# Edits to a minibinder against a Nocardioides oxidoreductase

The target is a molybdopterin-dependent oxidoreductase from an unclassified Nocardioides, possibly a single domain of it.

Target sequence: MWSDRFGHPASDTWRLLVSGDGVVGDRVHALADLQAFTTHTCGRWTGVPVRTLLAHAGLRPGASRVVAVGVDELGRVRLPLSLAGALEALVAWELDGRPLPSDDGYPARLVVPGRTALTRLRELQVTAAASTPDGTPGPPALAGSVRPA

Starting binder: MKSKKEKELEEFLEINIELLISILVDDFGIPPEEAAKGMAKTFYNKEKLEKYIKKQIKKAKFSKKKAKLLNEIFSTQFSSFYKYLKELEEEEE

Predicted starting complex, target first:
Amino acid sequence: MWSDRFGHPASDTWRLLVSGDGVVGDRVHALADLQAFTTHTCGRWTGVPVRTLLAHAGLRPGASRVVAVGVDELGRVRLPLSLAGALEALVAWELDGRPLPSDDGYPARLVVPGRTALTRLRELQVTAAASTPDGTPGPPALAGSVRPA
Amino acid sequence: MKSKKEKELEEFLEINIELLISILVDDFGIPPEEAAKGMAKTFYNKEKLEKYIKKQIKKAKFSKKKAKLLNEIFSTQFSSFYKYLKELEEEEE
């Protein structure tokens, strides 16, 4: 297991939580747990489809949204997705066959086709469509724009 | 005119079946038409689904760890579906 230059073995302590009232039960995955699933490559990215993780947690009737929660240089970031959009997403831990760079979402990120990805993914919150806006972020400026707060 | 629960069931069935077919194609390498047929024959009966999945895992010769994980995925997802169907039957009594 490798460490980044900040002296923290991030992959050893990193966890992905799959939760919410849209799944039968919460699931917590270490990086090694994610790597036990069948992996997929989408372009340059390698990881596990979100749809596989949702099926593992047991997708419930009425589930309609997934809020992805990650961490960037400015803090926690939330990306609301429709369920349909989330089912096409990938949780990726490799770029071009190598671990993600520290500044590019290490140890794992969310990749959503045609949209800005979330770095350092921490949660997938599966919810019913009770109140949340549809969450239609604009297209990324190219290589995944960095933005302000 | 469909009730809220009937619409919810139809949406869940569509999503559930498509999701599990995708896993059969992606993880087992089963051709999409064959996966769809296998799912169509088994989705209505939990025992048949479990038997079908165990057969596919054995044919694919997955490692013990991978086989356990795949069984968990299918069992969890279809238990959610069958639990929902049972709850609907009890409400209609």
């Amino acid at each position: 297991m490798w460490s980044d230059r900040f002296g923290h073995p991030a992959s050893d302590t990193w966890r992905l939580l799959v939760s919410g009232d849209g799944v039968v039960g919460d699931r917590v995955h270490a990086l090694a747990d994610l790597q036990a699933f069948t992996t997929h490559t989408c372009g340059r990215w390698t990881g596990v489809p979100v749809r596989t993780l949702l099926a593992h947690a047991g997708l419930r009737p009425g589930a309609s949204r997934v809020v992805a929660v990650g961490v960037d240089e400015l803090g926690r970031v939330r990306l609301p997705l429709s369920l349909a959009g989330a089912l096409e997403a990938l949780v990726a831990w490799e770029l071009d066959g190598r671990p993600l760079p520290s500044d590019d979402g290490y140890p794992a990120r969310l990749v959503v086709p045609g949209r800005t990805a979330l770095t350092r993914l921490r949660e997938l919150q599966v919810t019913a469509a009770a109140s949340t806006p549809d969450g239609t972020p604009g297209p990324p400026a190219l290589a995944g724009s960095v933005r302000p707060a | 005119m469909k009730s809220k629960k009937e619409k919810e069931l139809e949406e869940f069935l569509e999503i559930n079946i498509e999701l599990l077919i995708s896993i059969l194609v992606d993880d087992f390498g089963i051709p999409p038409e064959e996966a769809a047929k296998g799912m169509a024959k088994t989705f209505y009966n939990k025992e048949k689904l479990e038997k079908y999945i165990k057969k596919q895992i054995k044919k694919a010769k997955f490692s013990k760890k991978k086989a356990k994980l795949l069984n968990e995925i299918f069992s969890t997802q279809f238990s959610s579906f069958y639990k929902y169907l049972k709850e609907l039957e009890e409400e209609e009594e």

Every structure and outcome here is a computational prediction, and none has been checked by experiment.

## Serine 80 to valine

The starting binder is the first template, the best design so far against which a variant is compared. Its Ser80, in helix 4, hydrogen-bonds to the backbone of target Leu59. With valine here, the modelled interaction gets stronger, and this variant becomes the template.

Val80 only grazes target Val24 and Leu59, but contacts change around it. Binder Gln77 leaves Leu59 for a hydrogen bond to the target's Ala55 backbone, binder Leu9 meets target Pro61, and binder Glu8 loses its bond to target Gly62. A nonpolar side chain may suit this hydrophobic spot, though the gain could also come from the rearrangement.

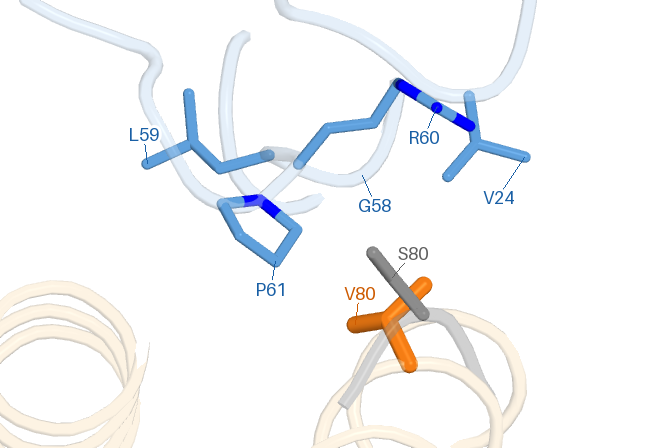
Serine 80 to valine near target Val24, Leu59 and Pro61, with the old side chain gray, the new one orange and target residues blue. Here and below, any dashes link polar atoms that lie close in one sampled model; the text counts only contacts that most of the models share.

## Isoleucine 73 to leucine

Binder Ile73, in helix 4, rests against target Phe37, Ala55 and His56. Leucine is predicted to strengthen binding, and the edit is carried forward.

Leu73 keeps Ala55 and His56, gives up Phe37, and the pose shifts. Binder Lys65 gains a salt bridge to target Asp33, and binder Asp27 a hydrogen bond to the target's Thr38 backbone. Moving the side chain's branch outward probably lets the helix settle differently while the site stays hydrophobic.

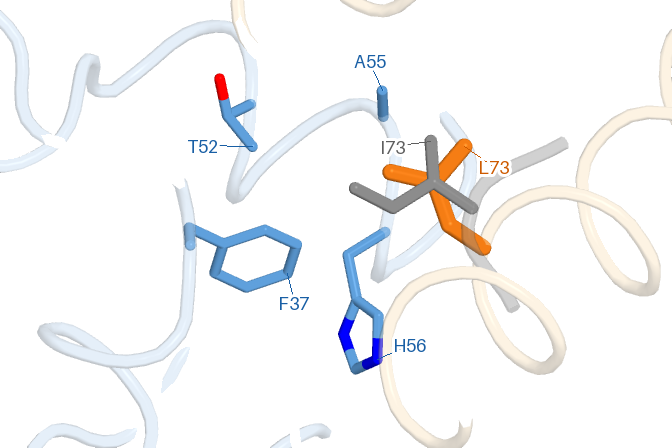
Isoleucine 73 to leucine, with target Phe37, Ala55 and His56.

## Leucine 73 to glutamate

The next edit replaces the same binder leucine, now lying against target Ala55 and His56. The modelled interaction gets much weaker, and Leu73 stays.

No reliable pose emerges, so the glutamate's contacts are unknown. Burying a carboxylate against a largely nonpolar patch would strip its water with little compensation, the likely reason it fails where isoleucine and leucine fit.

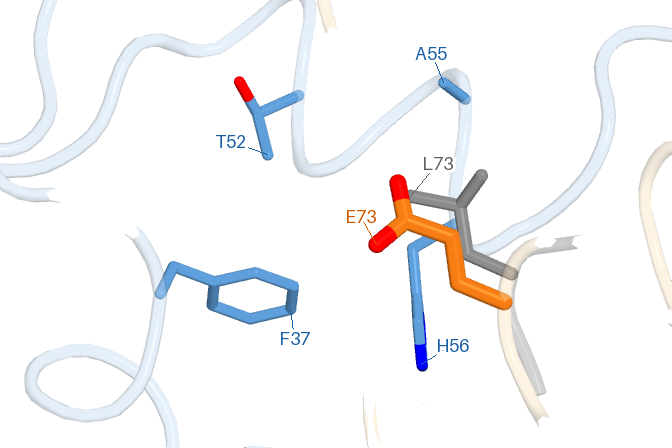
Leucine 73 to glutamate, with target Phe37, Ala55 and His56.

## Glutamate 72 to aspartate

Binder Glu72, in helix 4, hydrogen-bonds to target His56. Shortening it to aspartate is predicted to weaken binding, so the template is unchanged.

Asp72 hardly reaches the histidine, and the hydrogen bond is gone. Since the charge is the same, reach seems to be what matters.

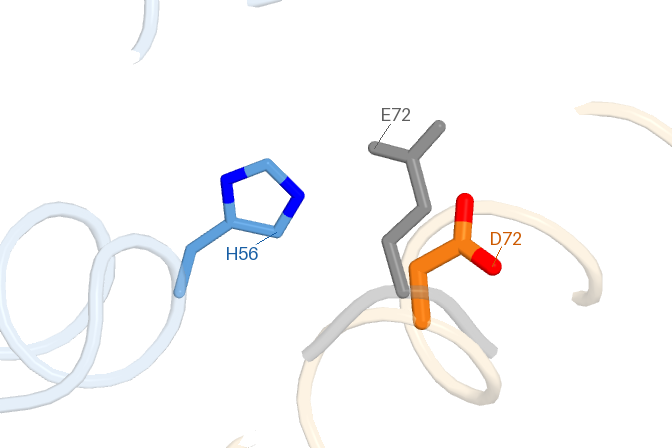
Glutamate 72 to aspartate beside target His56.

## Glutamate 89 to proline

Binder Glu89 lies late in helix 4, with no lasting target contact. Proline makes the modelled interaction weaker and is not kept.

Pro89 has no steady contact either, while distant binder Leu69 loses touch with target Asp33. Proline lacks the backbone hydrogen a helix needs, so it may disturb the helix that carries much of the interface.

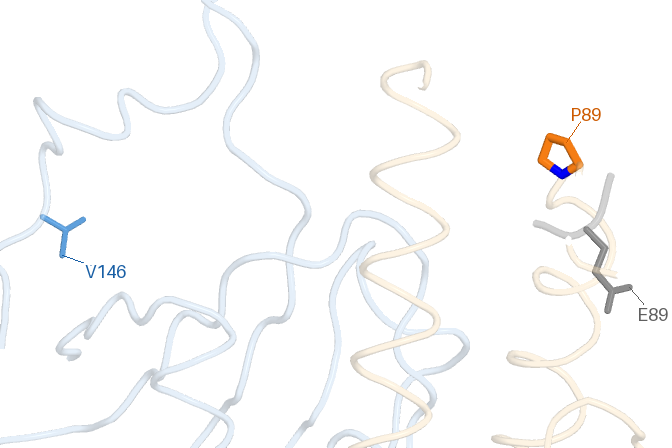
Glutamate 89 to proline, with target Val146.

## Aspartate 27 to lysine

Binder Asp27, in helix 1, hydrogen-bonds to the side chain and backbone of target Thr38. Lysine is predicted to weaken binding sharply, and the template keeps its aspartate.

The variant has no dependable pose. Lysine's side chain cannot accept hydrogen bonds as a carboxylate does, and its length and positive charge may be unwelcome near target Arg51, which pairs with neighbouring binder Asp26.

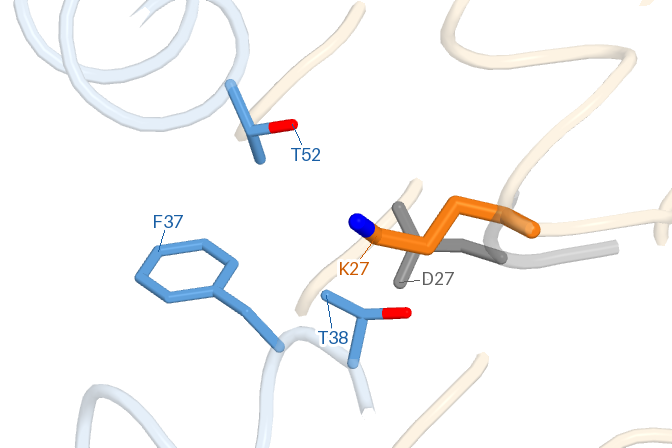
Aspartate 27 to lysine, with target Phe37, Thr38 and Thr52.

## Serine 22 to tyrosine

Binder Ser22, in helix 1, just brushes target Arg51. With tyrosine, predicted binding is about the same, and the template stands.

The ring does lie against Arg51, and binder Leu19 picks up target Leu59. There is apparently room for bulk here, but the added contact brings no clear benefit.

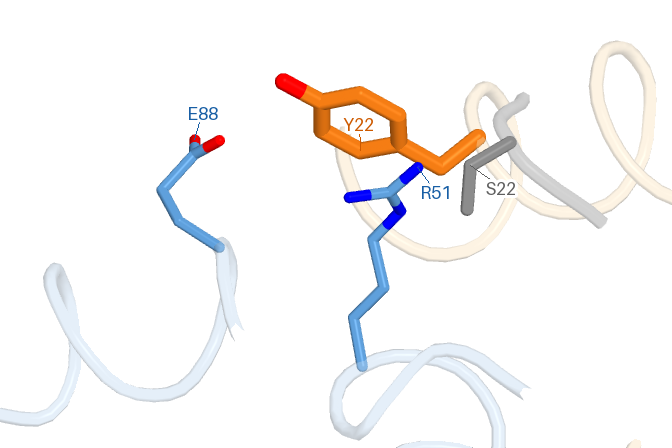
Serine 22 to tyrosine, with target Arg51 and Glu88.

## Lysine 66 to alanine

Binder Lys66, in helix 4, leans on target Ala36 and hydrogen-bonds to target Thr38. The modelled interaction gets weaker with alanine, so lysine remains.

Ala66 scarcely touches Ala36 and cannot bond to Thr38. Binder Asp27 also loses its hydrogen bonds to that threonine, suggesting that the lysine helps organize a polar network around the target loop.

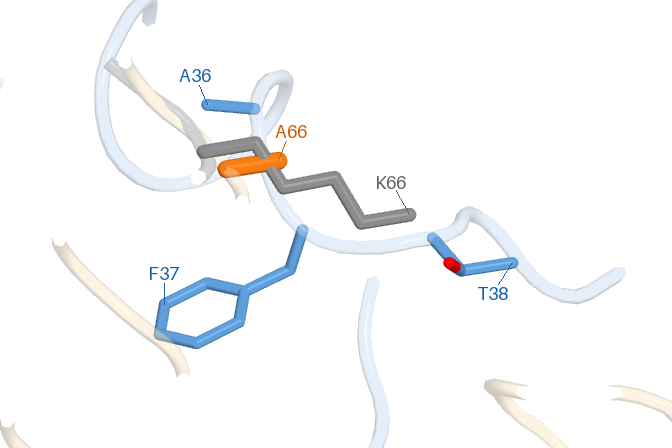
Lysine 66 to alanine, with target Ala36, Phe37 and Thr38.

## Valine 80 to isoleucine

In the current template, binder Val80 sits against target Val24. Isoleucine leaves the modelled interaction essentially unchanged, and valine is retained.

Ile80 touches Val24 and also target Gly58, while binder Glu8 regains its bond to the target's Gly62 backbone. Either branched nonpolar residue seems adequate, with nothing gained from the extra carbon.

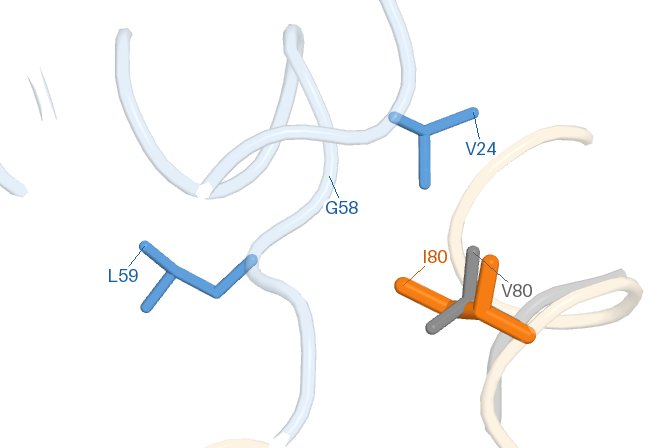
Valine 80 to isoleucine, with target Val24, Gly58 and Leu59.

## Lysine 4 to arginine

Binder Lys4, at the start of helix 1, has no steady target contact. Arginine makes no real difference to predicted binding and is not adopted.

Arg4 finds no lasting partner either, as might be expected of an exchange that preserves charge outside the interface.

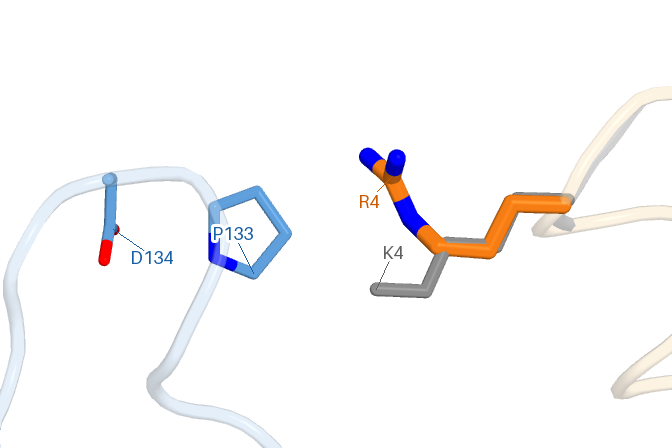
Lysine 4 to arginine, with target Pro133 and Asp134.

## Leucine 69 to methionine

Binder Leu69, in helix 4, contacts target Asp33 and Phe37. Changing it to methionine is predicted to weaken binding, and the template keeps leucine.

Met69 holds only Phe37. Both residues are hydrophobic, so shape may be the issue: leucine's compact branch probably fits this surface better than a flexible, unbranched chain.

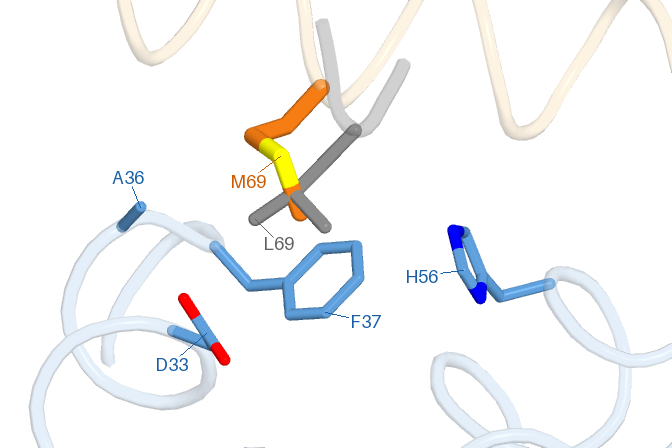
Leucine 69 to methionine, with target Asp33, Ala36, Phe37 and His56.

## Glutamate 91 to tryptophan

Binder Glu91, near the end of helix 4, makes no lasting contact with the target. With tryptophan the modelled interaction gets weaker, and the edit is dropped.

Trp91 has no steady target contact either, so the contacts do not explain the loss.

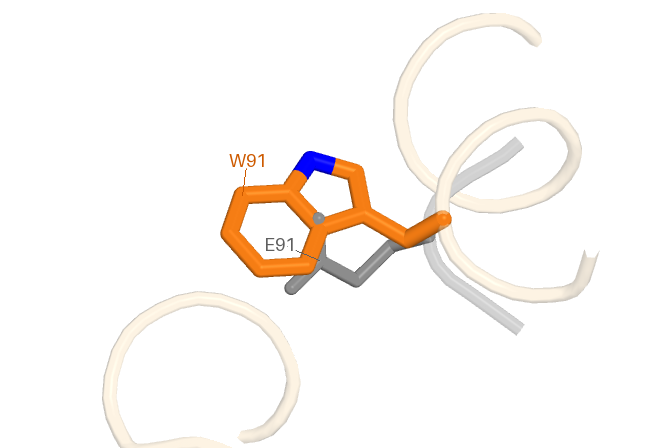
Glutamate 91 to tryptophan, with the old binder overlaid on the new pose and no target residue near enough to draw.

## Lysine 5 to arginine

Binder Lys5, early in helix 1, has no steady partner on the target. Arginine here is predicted to strengthen binding, giving a new template.

Arg5 makes only glancing contact with target Pro61. Its broad, flat end may help cover the proline, but so light a touch leaves the gain largely unexplained.

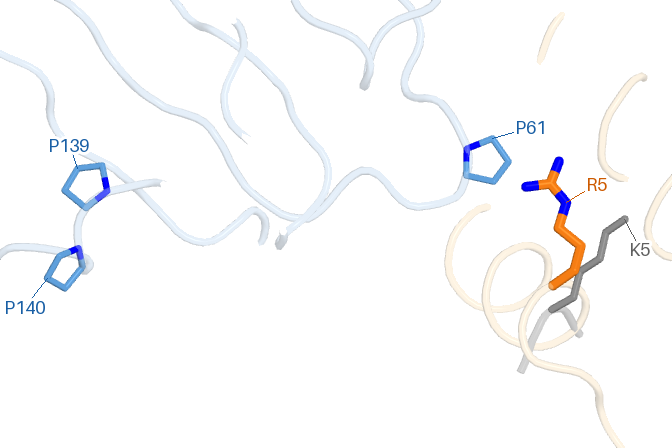
Lysine 5 to arginine, with target Pro61, Pro139 and Pro140.

## Leucine 70 to tyrosine

Binder Leu70, in helix 4, rests on target Phe37. The modelled interaction gets stronger with tyrosine, and this variant takes over as the template.

Tyr70 keeps Phe37 and adds a hydrogen bond to the target's Thr38 backbone. Binder Asp27 rearranges, giving up its earlier bonds to Thr38, bonding to that residue through its own backbone instead, and gaining a hydrogen bond to target His40. Tyrosine probably suits the site because its ring covers a hydrophobic residue while its hydroxyl reaches the adjacent backbone. Binder Leu69 loses target Asp33 here too, so that contact appears dispensable.

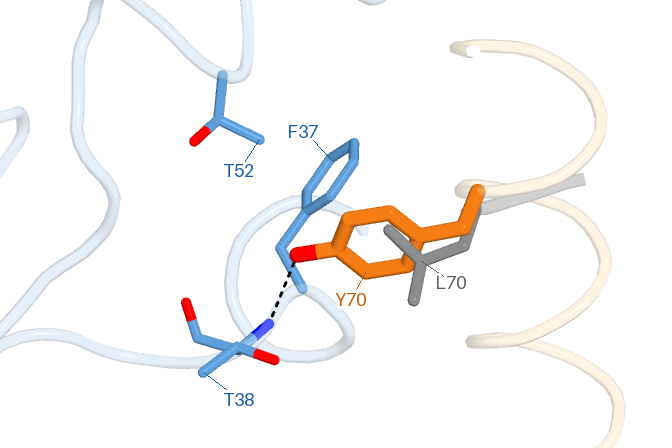
Leucine 70 to tyrosine, with target Phe37, Thr38 and Thr52.

## Leucine 19 to glutamine

Binder Leu19, in helix 1, lies against target Arg51 and Ala55. Predicted binding weakens greatly with glutamine, and leucine stays.

The variant yields no trustworthy pose. Glutamine is similar in size, so polarity is the likely problem: its amide would need hydrogen-bond partners that alanine's methyl group and arginine's hydrocarbon stem cannot supply.

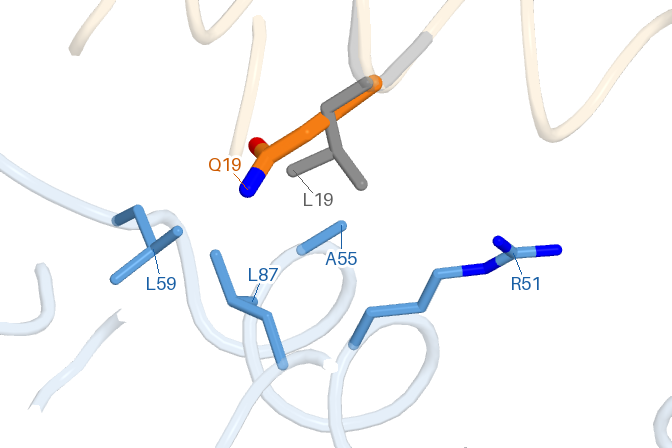
Leucine 19 to glutamine, with the variant overlaid on the earlier pose beside target Arg51, Ala55, Leu59 and Leu87.

## Phenylalanine 81 to tyrosine

Binder Phe81, in helix 4, has no steady target contact. The modelled interaction holds about level with tyrosine, and the template is unchanged.

Tyr81 also stays clear of the target, so its added hydroxyl presumably has nothing there to engage.

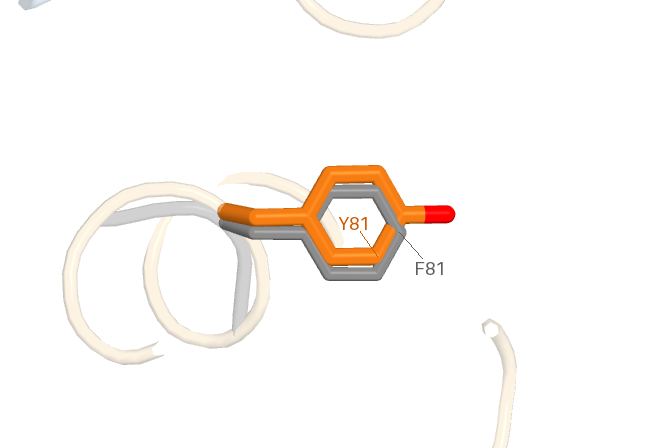
Phenylalanine 81 to tyrosine, with no target residue close enough to show.

## Lysine 65 to arginine

Binder Lys65, in helix 4, touches target Asp33 and Ala36 and forms a salt bridge with the aspartate. Predicted binding is much the same with arginine, so lysine is retained.

Arg65 keeps the salt bridge and Ala36, and also reaches target Ala32. Either long, positive side chain appears to serve.

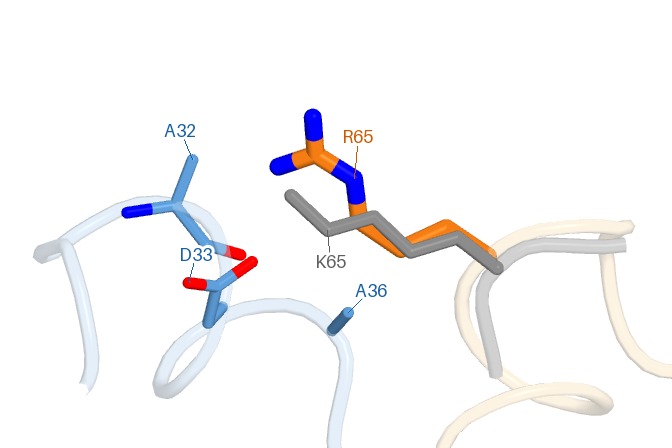
Lysine 65 to arginine, with target Ala32, Asp33 and Ala36.

## The resulting design and what the target wants

The best design combines serine 80 to valine, isoleucine 73 to leucine, lysine 5 to arginine and leucine 70 to tyrosine. Its interface is modelled with confidence, and its predicted binding is much stronger than the starting binder's.

Final binder: MKSKREKELEEFLEINIELLISILVDDFGIPPEEAAKGMAKTFYNKEKLEKYIKKQIKKAKFSKKKAKLYNELFSTQFSVFYKYLKELEEEEE

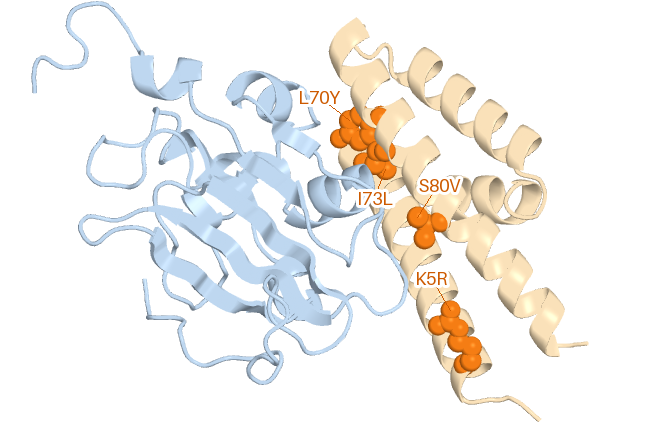
The whole final complex, with the target pale blue, the binder pale orange and the side chains that differ from the start as orange spheres.

The predictions favor a hydrophobic centre, with binder Leu19 and Leu73 covering target Ala55 and its helical neighbours, and binder Leu69 and Tyr70 on target Phe37. Tyrosine at 70 also reaches the target's Thr38 backbone. Binder position 80 prefers valine or isoleucine to serine beside target Val24, and arginine is favored at binder position 5 for unclear reasons. Binder Leu9, Phe12 and Tyr84 gather around target Pro61, though no edit tests them.

Around that centre, the predictions favor polar side chains with the right charge and reach: binder Asp27 and Lys66 at target Thr38 and His40, binder Glu72 at target His56, and lysine or arginine at binder position 65 opposite target Asp33. The salt bridge from binder Asp26 to target Arg51 persists but is untested.

The changes most to avoid in these models are glutamine at binder position 19, glutamate at 73 and lysine at 27. Shortening 66 or 72, methionine at 69, proline at 89 and tryptophan at 91 also carry a predicted cost, while extra bulk at 22 or 80 adds contact without improving the prediction.